Substitutions in a minibinder against a bacterial DUF4145 protein

The target was a DUF4145 domain-containing protein from bacteria.

Target sequence: MISGIGYRKAIEFLVKDYLIFLNPENKEKILKQQLSPCINMLDNHNIKEIARRAAWLGNDETHYMRKWEDKDINDLKKLIEVTVYFIAMDVSAKKYLEEMK

Starting minibinder sequence: PLSEEEIEAKVAGVEEAEREAIDAAFSGELSIEEAVERFDERLKEYLGKGSIMALYLHARLEAYLKSRSREEVEKRGEGLLEVLRIPLSSDFQ

Predicted starting complex, target first:
Amino acid sequence: MISGIGYRKAIEFLVKDYLIFLNPENKEKILKQQLSPCINMLDNHNIKEIARRAAWLGNDETHYMRKWEDKDINDLKKLIEVTVYFIAMDVSAKKYLEEMK
Amino acid sequence: PLSEEEIEAKVAGVEEAEREAIDAAFSGELSIEEAVERFDERLKEYLGKGSIMALYLHARLEAYLKSRSREEVEKRGEGLLEVLRIPLSSDFQ
Repeated sequence: MISGIGYRKAIEFLVKDYLIFLNPENKEKILKQQLSPCINMLDNHNIKEIARRAAWLGNDETHYMRKWEDKDINDLKKLIEVTVYFIAMDVSAKKYLEEMK
Repeated sequence: PLSEEEIEAKVAGVEEAEREAIDAAFSGELSIEEAVERFDERLKEYLGKGSIMALYLHARLEAYLKSRSREEVEKRGEGLLEVLRIPLSSDFQ
């Protein structure tokens, strides 16, 4: 079984790796930043808001808070999945555009 | 939908392929581009041609090899498992 800490790490890797892919010169800044400022650097509104909600659920699970009583680990998994697919599609599109210059 | 065993086999295969690519790139045996191409061939084997997850993992490994030390790449391996396992389990209710 995967813990909430593992999902929080997955969110962090997803967002930071994507930001570094977009702007490799920001590598050291991104690696040192907390997750919330990194999420704020995302340009797409929907993915930014999805990543925020995934981070909120990850924090609730870690601290065992009741703010999101109707949401559980399966909702966190779905939010991460949406984030993964969005990033993968954007990265794929950008790589194709680079190859077809 | 995939069984738990099938999912773990795919994850293990991808982890092995990634480790091989990392080793080849940092040893100098292959250029970064060659190592990533070899990894991509293995990704197609485990995840299928056209897999969005394979495209993501390809781009992620390339970014790692270009921007991080070997130690940093190896230390961050814990996140790979979740990034891959969740979409493979895509029958969430």

All structures and effects described here were computed rather than measured, with each outcome resting on how a structure prediction model scored the interface.

Trial 1 made the substitution M53->A in the binder's third helix. The starting design could not be placed reliably on the target, so the methionine had no known partners. The variant ranked worse, and the starting design remained the running best. Its placement was also uncertain, leaving no contacts to explain the decline.

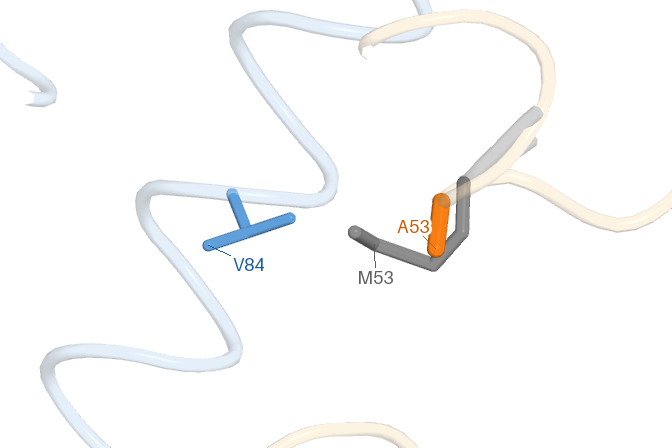
M53->A near target V84, with the old side chain in gray, the new one in orange and the target in blue. The close-ups each come from a single predicted structure, whose polar contacts are dashed; the text follows the consensus of the predictions, so the two can differ.

Trial 2 tested I52->P at the neighboring position, whose contacts were equally uncertain. The substitution was predicted to be harmful and was dropped. There was still no dependable pose to interpret, although proline lacks a backbone amide hydrogen and may have disturbed the helix.

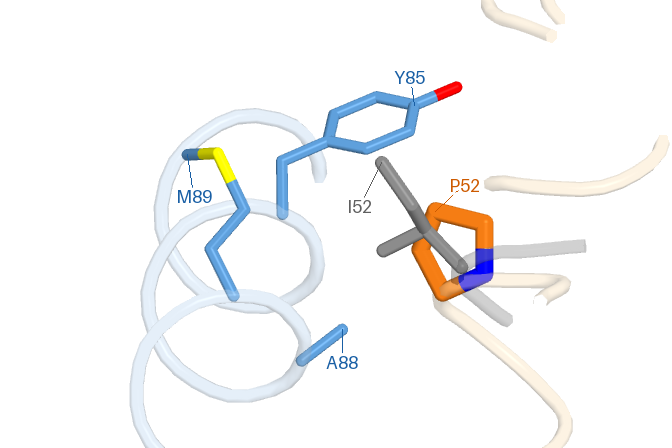
I52->P with target Y85, A88 and M89.

Trial 3 introduced P87->V in the fourth helix, where the proline likewise had no established partner. This design was far superior by the score and became the running best. The complex now had a defined arrangement, with binder V87 packed against target E81. Restoring the backbone hydrogen bond that proline cannot donate probably steadied the helix, and that may have mattered more than valine's own contact.

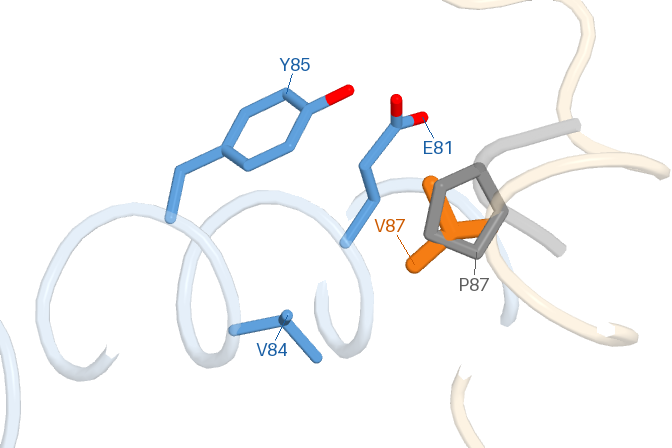
P87->V with target E81, V84 and Y85.

Trial 4 tried S67->I, replacing a third-helix serine that had no consistent contact with the target. The predicted effect was strongly negative, so serine stayed. Isoleucine found no partner either, while binder M53 lost its packing on target V84, and binder F92 left target K78 and V82. The damage therefore seemed indirect, perhaps because a bulkier, branched side chain shifted the binder's helices.

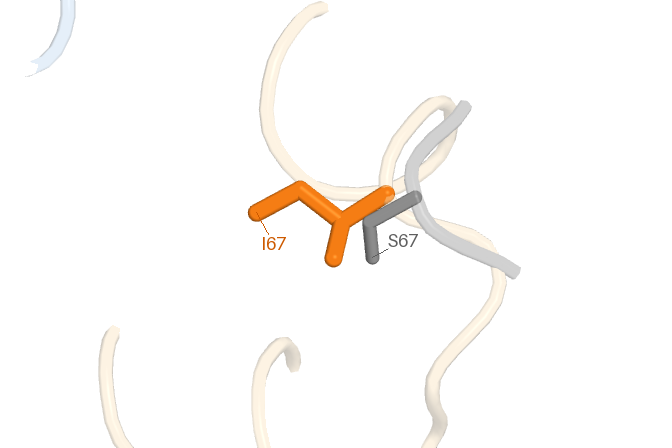
S67->I, with no target residue near enough to be drawn.

In trial 5, Y64->W replaced a third-helix tyrosine that both packed against target D17 and hydrogen-bonded to it. The variant ranked far worse and was discarded. Tryptophan kept the hydrogen bond but packed on target F13 instead, and binder R68 moved close to the similarly charged target K27. The larger double ring may have fitted poorly here, though the contacts alone did not account for so large a drop.

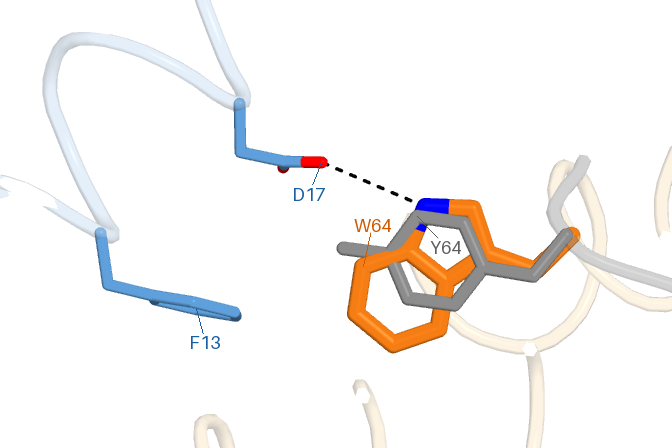
Y64->W with target F13 and D17.

Trial 6 made G79->D in the fourth helix, where glycine only grazed target F13. The change was predicted to improve binding and joined V87 in the running best. Aspartate packed against the F13 ring, and farther along the helix binder S90 came to rest on target K77. With no salt bridge formed by D79, the likely benefit was a side chain to lean on the ring and a less flexible backbone.

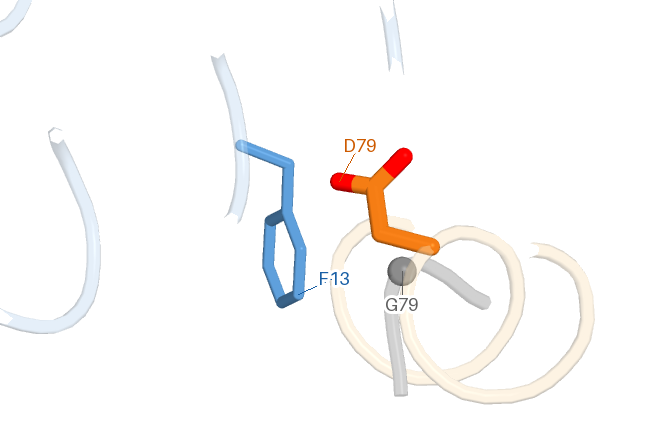
G79->D with target F13.

Trial 7 tested L55->K at a third-helix leucine that brushed target S92. It was predicted to be harmless but brought no gain, so leucine was retained. Lysine made no stable target contact. Binder R68 gained a salt bridge to target D17 but also neared target K27, binder R76 packed on target F13, and binder M53 left target Y85. These shifts may have balanced out, and position 55 itself appeared peripheral.

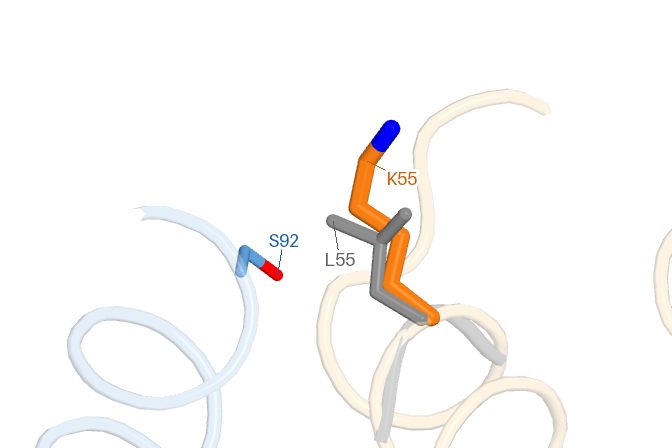
L55->K with target S92.

Trial 8 applied I52->G to an isoleucine that, in the running best, packed on target Y85 and M89. The result was far inferior by the score and was rejected. Glycine only skimmed target V84, Y85 and A88. Binder M53, Y56 and Y64 lost packing on target Y85, A88 and D17, respectively, and new contacts elsewhere did not compensate. Like proline, glycine removed a branched hydrophobic side chain and is a poor helix former, so both packing and helix stability probably suffered.

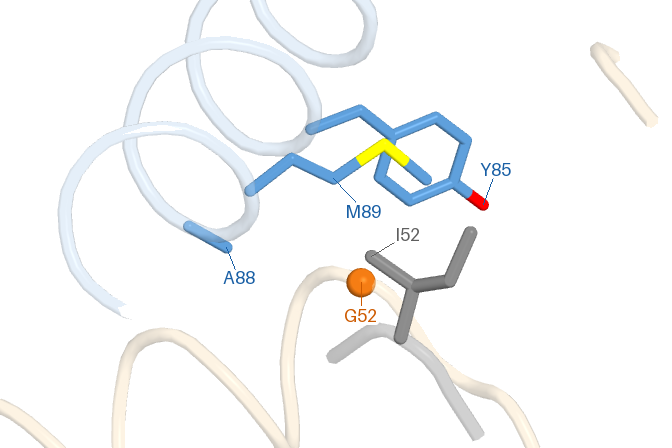
I52->G with target Y85, A88 and M89.

In trial 9, R60->Q replaced a third-helix arginine that formed a salt bridge with target D17. The design ranked worse, and arginine was kept. Glutamine hydrogen-bonded to D17, while binder R68 took up a salt bridge to that aspartate and approached target K27. Binder M53 also lost its contact with target Y85. Which of these changes, if any, caused the decline was unclear.

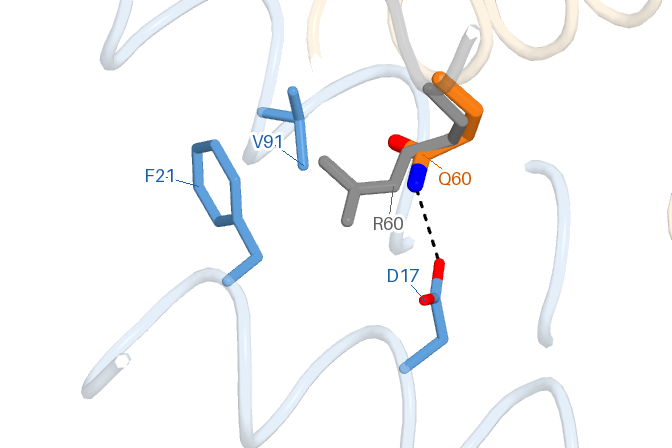
R60->Q with target D17, F21 and V91.

Trial 10 tried L80->I at a fourth-helix leucine that rested on target F13. The predicted effect was negative, and the running best was unchanged. Isoleucine still packed on F13, and binder V87 even gained a contact with target V84, so lost contacts were not the explanation. Isoleucine branches closer to the backbone than leucine, which may have suited the helix or the face of the ring less well.

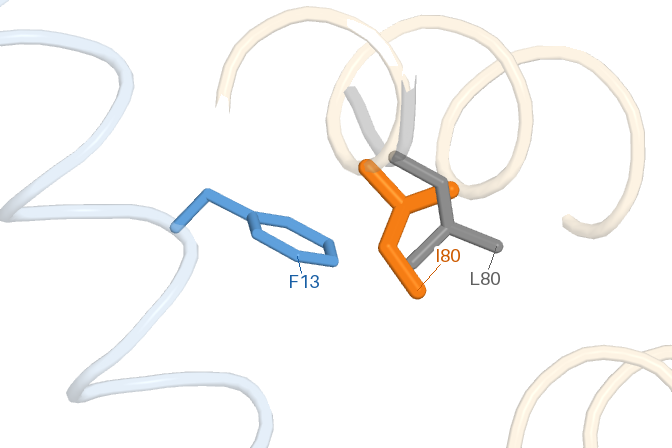
L80->I with target F13.

Trial 11 made the reverse exchange, I86->L, at a fourth-helix residue that packed on target I2, Y7, K77 and I80. It was predicted to impair binding greatly and was not kept. Leucine held on to I2 and Y7 but lost K77 and I80. Binder R85 also left target I2 and binder M53 left target Y85, although binder R68 gained a salt bridge to target D17. Since the two side chains are isomers, this site apparently depended on shape as well as hydrophobicity.

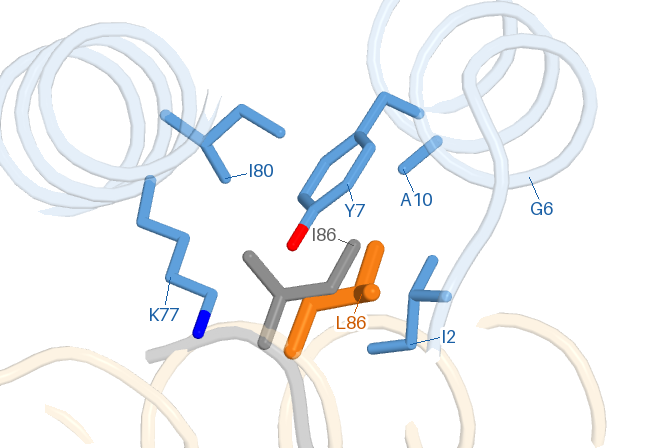
I86->L with target I2, G6, Y7, A10, K77 and I80.

Trial 12 combined Y64->H + R68->F + D91->Q + F92->N. Of the old residues, only Y64 consistently touched the target, through its packing and hydrogen bond with D17. R68, in a loop, and D91 and F92, in the fourth helix, had no regular partners. The combination ranked better, and all four substitutions entered the running best.

Histidine hydrogen-bonded to target D17 and packed on target F13, as tryptophan had, but with a smaller ring. Binder F68 packed on target K27, binder Q91 hydrogen-bonded to target Y85, and N92 remained without a partner. Binder R76, S90 and Q93 gained packing on target F13, E81 and N74, respectively, while binder M53 left target Y85. A neutral ring plausibly suited the lysine's hydrocarbon stem, and removing aspartate may have suited the surroundings of acidic target E81, but no single substitution could be credited.

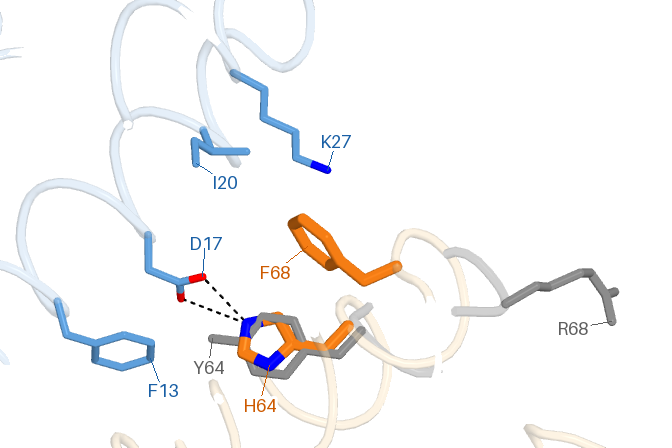
Y64->H + R68->F with target F13, D17, I20 and K27.

Trial 13 tested V83->W at a fourth-helix valine that sat against target F13 and L14. The change was predicted to be very harmful and was discarded. The binder could no longer be placed on the target with confidence. Most likely, a space that accommodated valine had no room for tryptophan, and the extra bulk kept the surfaces from meeting.

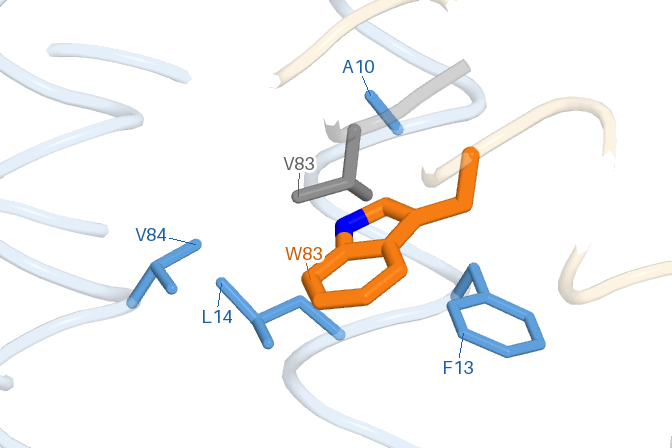
V83->W with target A10, F13, L14 and V84.

Trial 14 combined E4->D + Y56->L + R76->Q + Q91->M. E4, in the first helix, had no lasting target contact, whereas Y56, in the third, packed on target L14, V84, I87 and A88. In the fourth helix, R76 packed on target F13 and formed a salt bridge with target D17, and Q91 hydrogen-bonded to target Y85. The set ranked far worse, and none of it was carried forward.

Binder D4 stayed out of contact, L56 only grazed target I87 and A88, and Q76 only grazed target F13 and L31. Binder M91 packed on target E81 and Y85 without the hydrogen bond. Binder R60 gained packing on target D17, but binder L55, I86 and V87 lost it on target S92, K77 and E81, respectively. The shorter side chains at 56 and 76 were plausible causes, though neither was tested alone.

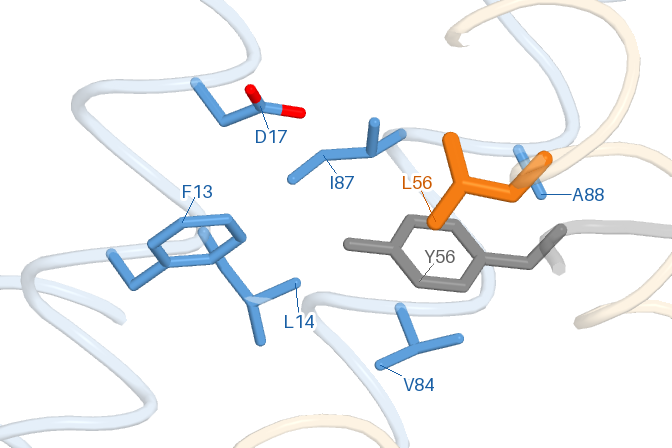
Y56->L with target F13, L14, D17, V84, I87 and A88.

In trial 15, I86->Y replaced the isoleucine nestled among target I2, Y7, K77 and I80. The predicted effect was strongly negative, so isoleucine remained. Tyrosine kept Y7 and I80 and reached target G6 and A10, but gave up I2 and K77. Both replacements at this position had lost K77, suggesting that isoleucine's shape spanned the site in a way that neither an isomer nor a larger ring could match.

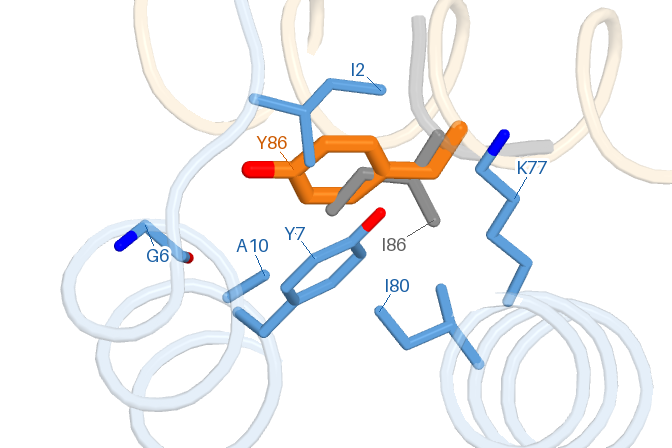
I86->Y with target I2, G6, Y7, A10, K77 and I80.

Trial 16 made R60->E, reversing the charge of the arginine paired with target D17. The design ranked about the same, and the running best kept arginine. Glutamate placed a negative charge near D17, while binder V87 gained packing on target Y85. The contacts did not explain why this was tolerated when glutamine, in an earlier background, had ranked worse. Binder H64 and R76 may have engaged D17 well enough to make this salt bridge dispensable.

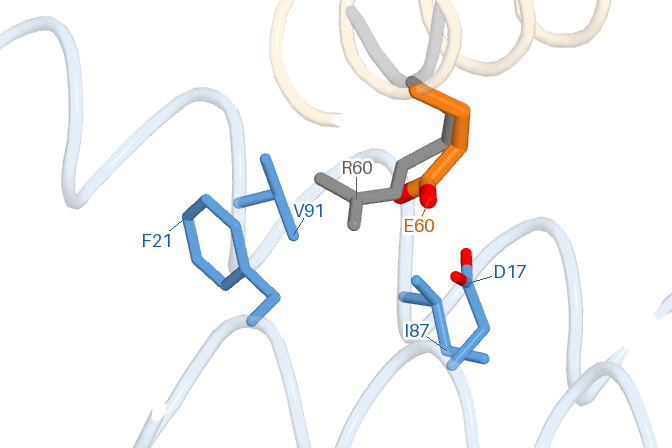
R60->E with target D17, F21, I87 and V91.

The best design overall came from trial 12 and carried Y64->H + R68->F + G79->D + P87->V + D91->Q + F92->N. It ranked far better than the starting design, and its interface was predicted with confidence.

Final minibinder sequence: PLSEEEIEAKVAGVEEAEREAIDAAFSGELSIEEAVERFDERLKEYLGKGSIMALYLHARLEAHLKSFSREEVEKRGEDLLEVLRIVLSSQNQ

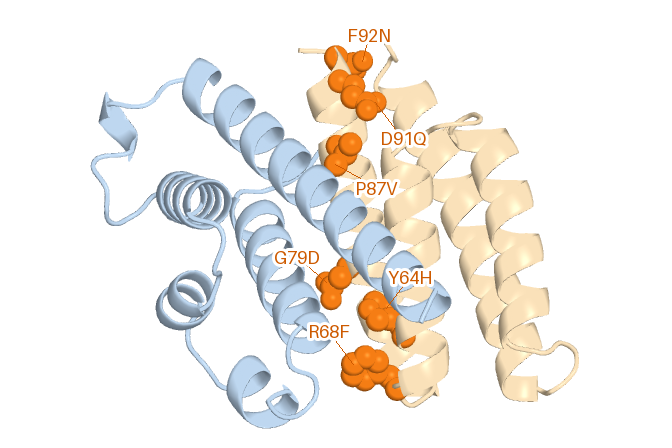
The final complex, with the target in pale blue, the binder in pale orange and the side chains that differ from the start as orange spheres.

Against this target, the predictions favor a binder whose third and fourth helices present closely fitted hydrophobic side chains. The preferred binder residues were isoleucine at 52 against target Y85 and M89, leucine at 80 against target F13, compact valine at 83 against target F13 and L14, and isoleucine at 86 among target I2, Y7, K77 and I80. Binder M53 on target V84 and the broad ring of binder Y56 on target L14, V84, I87 and A88 completed this surface, with less direct evidence. Valine in place of proline at 87 gave the largest predicted gain, and aspartate was preferred to glycine at 79.

Around that core, the predictions favor polar partners for target D17, supplied by binder R60, H64 and R76, although the positive charge at 60 appeared optional. At the edges, the best design set binder F68 against target K27, paired binder E62 with target K95, and used binder S89, S90, Q91 and Q93 for hydrogen bonds to target K77, E81, Y85 and N74, respectively. The predictions argue against proline or glycine at these helical contact positions, tryptophan at 64 or 83, tyrosine at 86, isoleucine at 67, and treating leucine and isoleucine as interchangeable.